# Nanobody variants against a bacterial mitomycin resistance protein

A valine at the end of a helix marked the centre of the site on the target, a bacterial mitomycin resistance protein. All three binding loops (CDRs) of the starting nanobody converged on it. The structures and changes in binding described here came from computation, not from experiment.

Target sequence: MPKAETAALAKVLTDIPNIGASIAQDLHSVGINTPADVAHMDPLAVFEALRTPMGHRHDLCVLDTFMAAKKFMNGGPRQPWWDFTAERKALLAKHDRR

Starting nanobody: EVQLVESGGGVVQPGGSLRLSCAASGFTISYYVMAWYRQAAGIERELIASITIGDRGDYVDSVKGRFTISRDNSENTMYLQMNSLRAEDTGLYYCARKRTVRSRPDYWGQGTLVTVSS

In silico complex, binder last:
Amino acid sequence: MPKAETAALAKVLTDIPNIGASIAQDLHSVGINTPADVAHMDPLAVFEALRTPMGHRHDLCVLDTFMAAKKFMNGGPRQPWWDFTAERKALLAKHDRR
Amino acid sequence: EVQLVESGGGVVQPGGSLRLSCAASGFTISYYVMAWYRQAAGIERELIASITIGDRGDYVDSVKGRFTISRDNSENTMYLQMNSLRAEDTGLYYCARKRTVRSRPDYWGQGTLVTVSS
């Protein structure tokens, strides 16, 4: 199935740019089930909730992926996840300064 | 240390309402799936409501439409609004922390008693 051109065309999680089957399974495990759920999620909270099978935090690029997915579902264009790396670093700096 | 402290239980007449609170400490509540369980005398705790990372509530059929789960991240507190209470809602209510929607809870509160009787 090709990725959706716009938010309105995304019917399942894997229709969303940058979201593959493995990440979609992770999102389901914490109750992010539909594209509408992605539109309303907090990417940092979702990233913090997820762990690998070994119990470790996912690579930080996964947070970039969630930021991209949320923007797309709120009307943004199709963008690769690496466009969000600078924004992610700023986000984590704000939350990790404590 | 992770702690969950329930409050808001009491005695109420059928048809009445109660709001339960679960104050969390030692972790950030918005990073976890949170849930309410209920235990009637002589039976195991049963899941009745959960709230996902996306703040969407999920409910068992017996409480759907009557109970609303929510959380206030600024207060690090989860709530259960219980309306149209029935005698069968009587029991000990626990808040619980879960890693996933299907996992067993890894932490529990001590419980708050709800009694629905005329």

Residues were numbered sequentially along each chain, without an antibody scheme. The central valine, target V30, was touched by binder V33 in CDR1, I53 in CDR2 and V101 in CDR3. Backbone hydrogen bonds joined I53 to target V30 and V101 to target S29. Around this core, binder Y31 lay against target A45 and E48, and binder R56 formed a salt bridge with target D37.

Trial 1. R56K/V101T was predicted to diminish binding sharply relative to the starting design. Binder R56 had paired with target D37, while V101 had rested on target S29 and V30. Lysine kept the charge but lacked arginine's forked hydrogen-bonding group, and threonine replaced a methyl with a hydroxyl at a nonpolar contact. Either could have been costly, but the variant could not be placed reliably on the target, so its contacts were unknown.

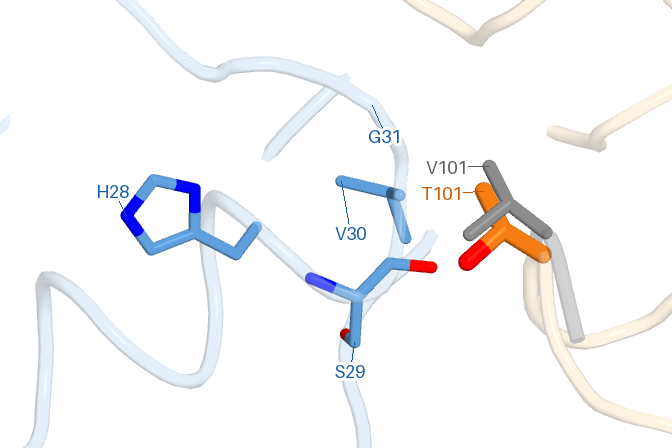
V101T laid onto the earlier design's pose, with the old side chain in gray, the new one in orange and target H28, S29, V30 and G31 in blue. Each close-up shows one of several predicted models, with close polar atoms joined by dashes; only those that persist from model to model count as bonds in the text.

Trial 2. T52N/R99Y ranked far worse than the starting design, which was kept. Binder T52 in CDR2 had sat against target G31, and R99 in CDR3 against target R51. Tyrosine removed a positive charge near another, ordinarily a relief, but introduced a rigid ring, while asparagine brought a more polar group to the glycine contact. No dependable binding geometry emerged, and the two effects could not be separated.

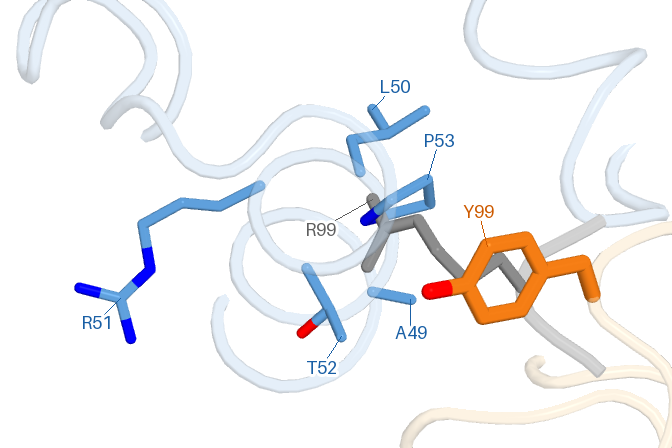
R99Y with target A49, L50, R51, T52 and P53.

Trial 3. With G54V, in CDR2, the modelled interaction became stronger. Glycine had only grazed target I32, whereas valine made contact with I32, D37 and M41. Its branched side chain probably covered nonpolar surface on I32 and M41 that glycine had left open. The gain came despite the loss of the backbone hydrogen bond between binder I53 and target V30, and this variant became the best design so far.

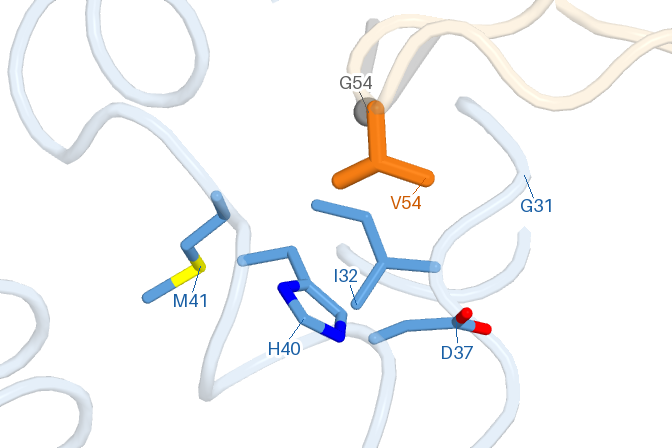
G54V with target G31, I32, D37, H40 and M41.

Trial 4. I53L/V101S gave a much poorer predicted binder than the G54V design and was dropped. Binder I53 had nestled among target V30, V46 and A49, and V101 had covered V30 while bonding to the S29 backbone. Leucine preserved size and hydrophobicity, whereas serine was smaller and polar, making V101S the likelier cause on chemical grounds. The variant's position on the target was too uncertain to check this.

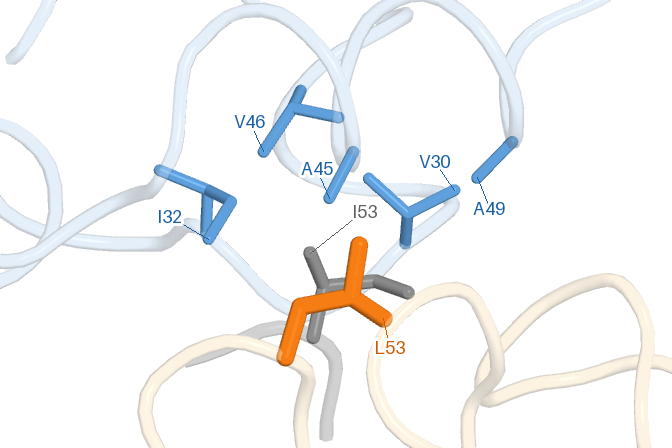
I53L with target V30, I32, A45, V46 and A49.

Trial 5. V54S alone made the modelled interaction far weaker, so valine stayed. Its contacts with target I32, D37 and M41 gave way to a complex with no well-defined arrangement. Lost bulk was unlikely to be the whole explanation, because the starting design had docked with only glycine here. Serine may also have paid a price for drawing a hydroxyl out of water and setting it against nonpolar side chains.

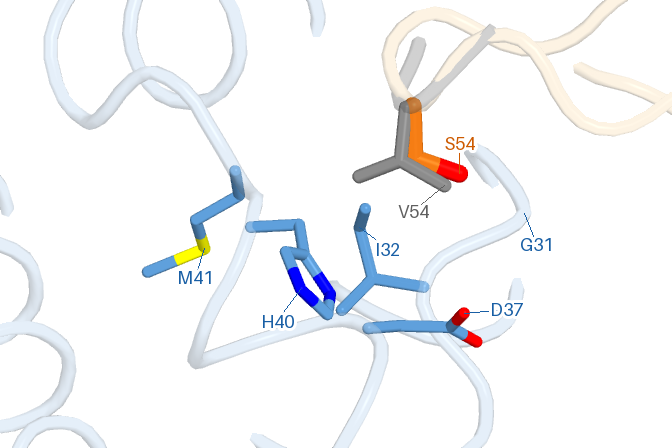
V54S with target G31, I32, D37, H40 and M41.

Trial 6. The Y31F/R56H variant was expected to be a much weaker binder. In the best design so far, binder Y31 lay on target A45 and E48 and hydrogen-bonded to H95, while R56 engaged both target D37 and the G31 backbone. Phenylalanine lacked the hydroxyl for the H95 bond, and histidine, shorter and mostly neutral, was a doubtful partner for D37. Either loss might explain why no trustworthy placement was found, and neither change was kept.

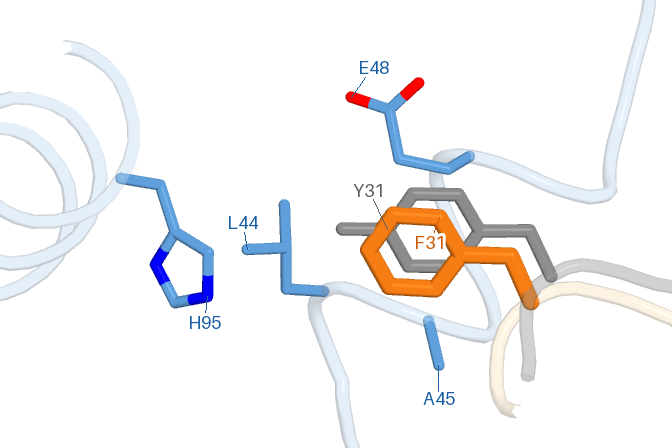
Y31F with target L44, A45, E48 and H95.

Trial 7. Y31K/T52F ranked far worse than the best design so far. Lysine could in principle have paired with target E48, but it gave up the ring that had lain on A45 and E48. Phenylalanine put a large group where the small binder T52 had met target G31, possibly crowding that loop. Both ideas remained conjecture, as the variant's docking was unresolved.

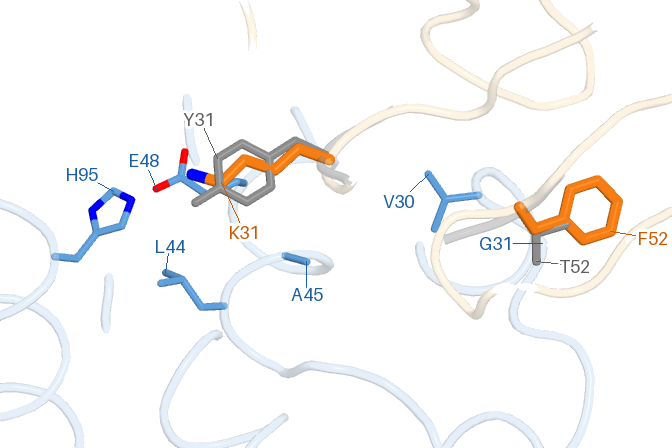
Y31K/T52F laid onto the earlier design's pose, with target V30, G31, L44, A45, E48 and H95.

Trial 8. Y31L/R56H was predicted to diminish binding greatly and was set aside. Leucine offered nonpolar surface to target A45, but neither a flat ring nor a hydrogen bond to H95. Histidine again removed the arginine that had held target D37 and G31, and the model settled on no clear complex. Because trial 6 shared R56H, neither result showed how much the change at binder position 31 mattered.

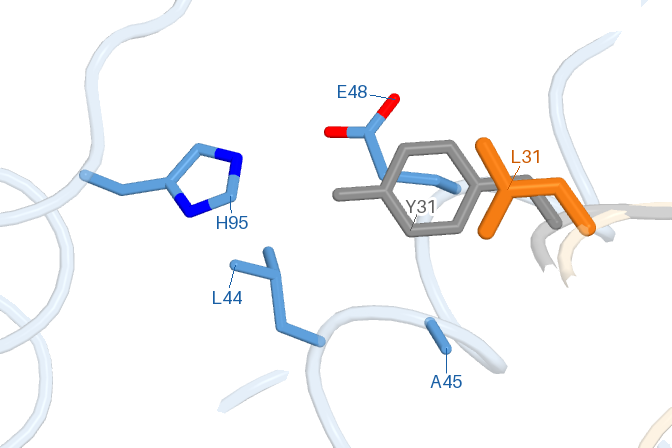
Y31L with target L44, A45, E48 and H95.

Trial 9. Y31A/T100L yielded a far poorer predicted binder than the best design so far. Alanine cut back to a methyl the side chain that had reached target A45, E48 and H95. In CDR3, leucine replaced the small polar T100 beside target S29 with something larger and greasier. Lost tyrosine contacts were a plausible cause, but without a reliable structure, T100L could not be excluded.

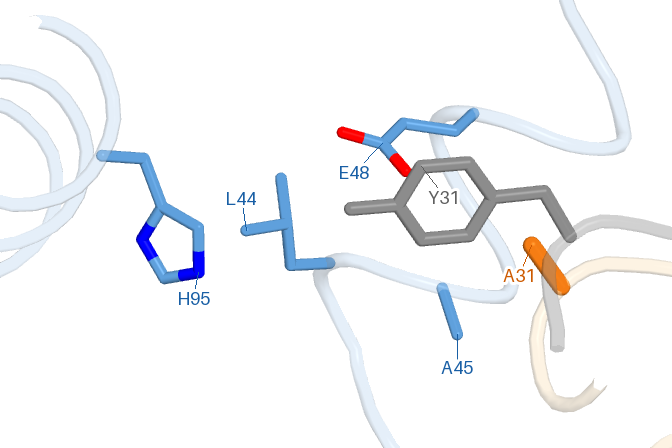
Y31A with target L44, A45, E48 and H95.

Trial 10. After Y31T, the modelled interaction was much weaker, and the G54V design remained in place. The contacts of binder Y31 with target A45, E48 and H95 had no identifiable replacements, since the nanobody's orientation became uncertain. Threonine retained a hydroxyl but was presumably too short to reach H95 or cover the helix surface. This single change showed that replacing the tyrosine could by itself undo the predicted complex.

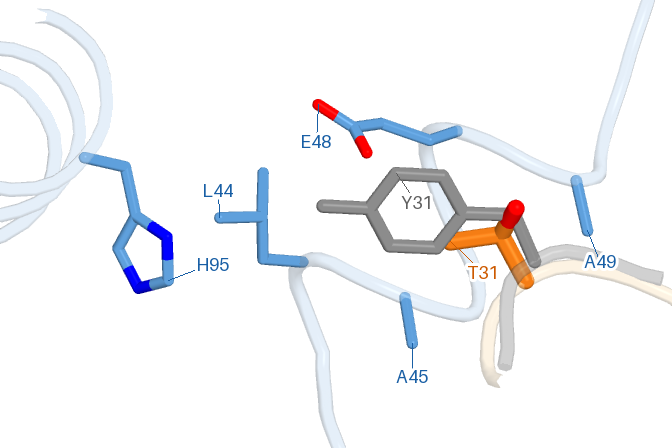
Y31T with target L44, A45, E48, A49 and H95.

Trial 11. V54I/V101M was predicted to boost binding, and both changes were carried forward. Binder I54 touched the same target residues as valine had: I32, D37 and M41. M101 kept the backbone bond to target S29 and the contact with V30, and its longer, flexible side chain also reached G31. Elsewhere, binder I53 regained its backbone bond to target V30, although binder R99 came close to the like charge of target R51. Fuller nonpolar packing probably helped, but neither change could be credited alone.

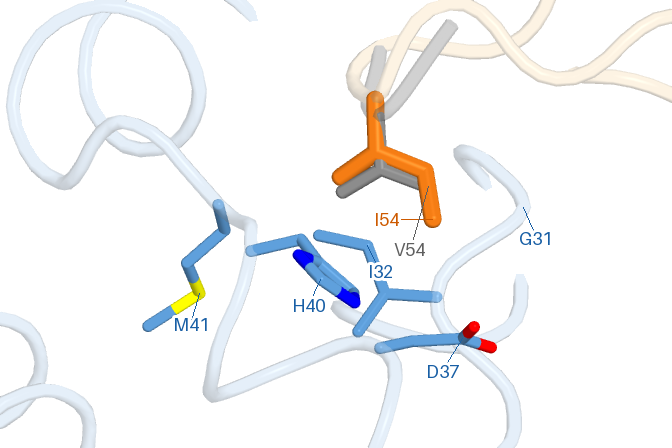
V54I with target G31, I32, D37, H40 and M41.

Trial 12. I54T ranked far worse than the V54I/V101M design and was not retained. Isoleucine had fitted against target I32, D37 and M41, whereas the threonine variant had no convincing fit. Threonine was close in shape to the valine that had served here earlier, so polarity seemed the main problem. As with serine, the nearby D37 apparently did not compensate for placing a hydroxyl beside I32 and M41.

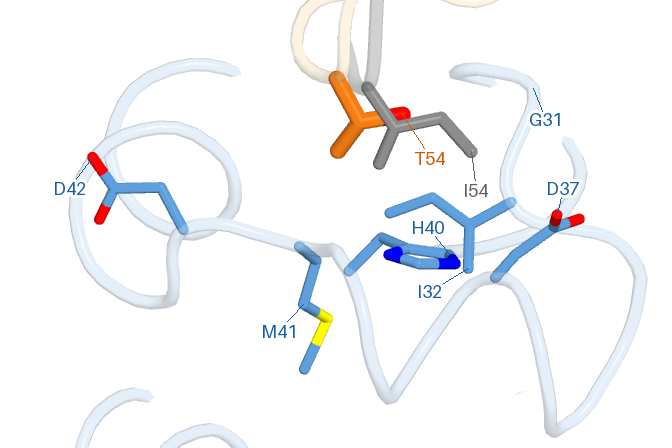
I54T laid onto the earlier design's pose, with target G31, I32, D37, H40, M41 and D42.

Trial 13. With Y31V/M101Q, the nanobody was expected to be a far weaker binder than the best design so far. Valine could not reproduce tyrosine's span across target A45 and E48 or its bond to H95. Glutamine roughly matched methionine in length but brought a polar amide to the position covering target V30 and G31. Both changes could have contributed, and the resulting complex was too ill-defined to distinguish them.

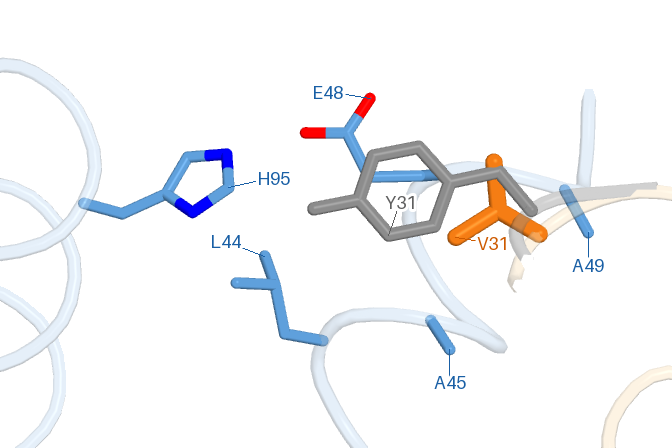
Y31V laid onto the earlier design's pose, with target L44, A45, E48, A49 and H95.

Trial 14. I53L/I54V produced a better predicted binder, which became the best design so far. Binder L53 kept the backbone bond to target V30 and the contacts with V30, V46 and A49, and added I32 and A45. V54 still touched target I32, D37 and M41. Leucine, branching farther from the backbone, may have filled the hydrophobic patch more fully, perhaps helped by a smaller neighbour. This design differed from the trial 4 variant only in having methionine instead of serine at position 101, which tied the large gap between them to that position.

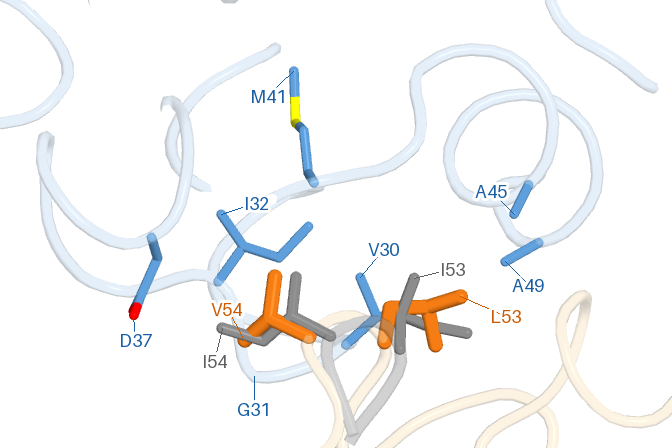
I53L/I54V with target V30, G31, I32, D37, M41, A45 and A49.

Trial 15. V33I/M101I weakened the modelled interaction considerably and was discarded. The changed residues kept their partners: binder I33 touched target V30, and I101 touched V30 and G31 and bonded to the S29 backbone. The losses appeared at binder L53, which no longer bonded to the target V30 backbone or reached I32. Extra bulk at position 33 or stiffer branching at 101 may have displaced CDR2 from the valine that all three loops shared.

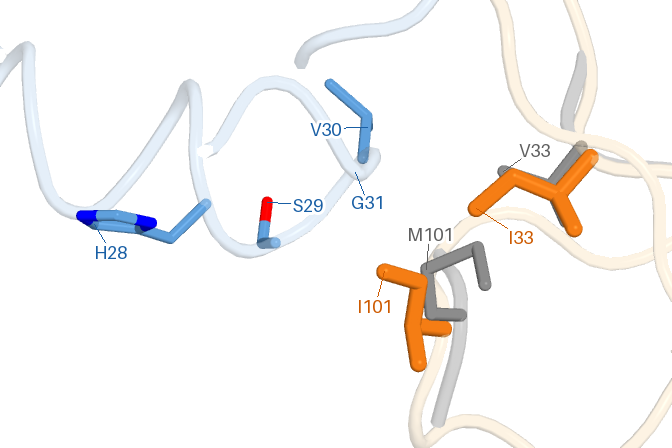
V33I/M101I with target H28, S29, V30 and G31.

Trial 16. T28W/L53F ranked far worse than the best design so far. Binder T28 in CDR1 had made no consistent contact with the target, whereas L53 had been surrounded by target V30, I32, A45, V46 and A49. A rigid phenyl ring may have been too large for that space. The variant lacked a credible binding mode, however, and an effect of the tryptophan remained possible.

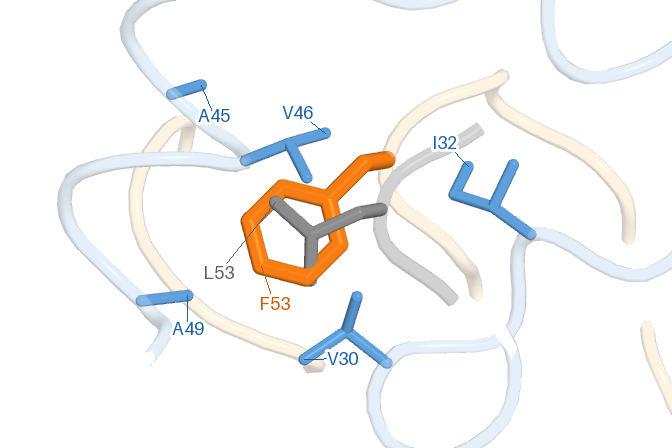
L53F with target V30, I32, A45, V46 and A49.

Trial 17. T28E/T52Q was predicted to diminish binding steeply, and neither change was adopted. Glutamate added a charge at a binder position with no lasting target partner, and glutamine lengthened the side chain that had rested on target G31. No secure placement was obtained. Together with trials 2 and 7, this suggested limited room at binder position 52, although it was never changed alone.

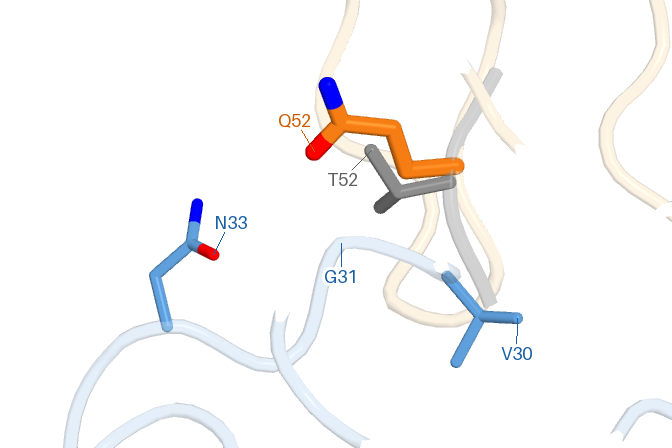
T52Q with target V30, G31 and N33.

The best design overall came from trial 14. It differed from the start by I53L/G54V/V101M, ranked far better and had a confidently predicted interface.

Final nanobody: EVQLVESGGGVVQPGGSLRLSCAASGFTISYYVMAWYRQAAGIERELIASITLVDRGDYVDSVKGRFTISRDNSENTMYLQMNSLRAEDTGLYYCARKRTMRSRPDYWGQGTLVTVSS

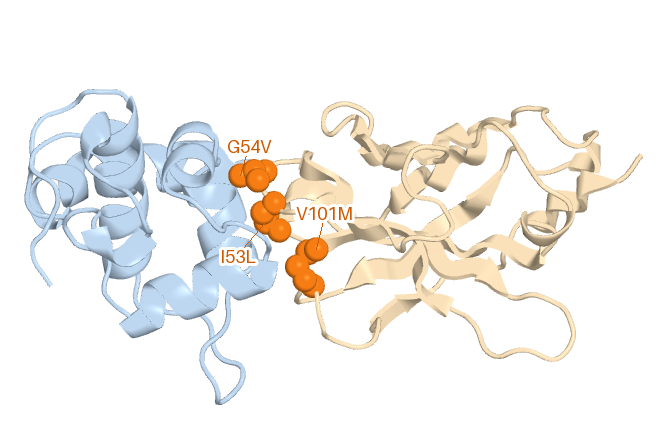
The whole final complex, with the target in pale blue, the binder in pale orange and the side chains that differ from the start as orange spheres.

On this target, the predictions favored closely fitted, nonpolar, nonaromatic side chains around V30 and I32. In the binder, this meant leucine at 53 reaching toward target A45, V46 and A49, valine or isoleucine at 54 against I32 and M41, and methionine at 101 over V30 and G31, with binder V33 alongside. Backbone hydrogen bonds from positions 53 and 101 secured this core to target V30 and S29.

At the rim, the predictions favored binder Y31, with its ring on target A45 and E48 and its hydrogen bond to H95. They also supported keeping binder R56 opposite target D37 and the compact T52 against G31, though only on the evidence of paired changes. The clearest things to avoid were serine or threonine at 54, serine at 101 and threonine in place of Y31. Other polar residues at 101, larger residues at 52, an aromatic ring at 53 and isoleucines at 33 and 101 also warranted caution, each having appeared in a pair that ranked far worse.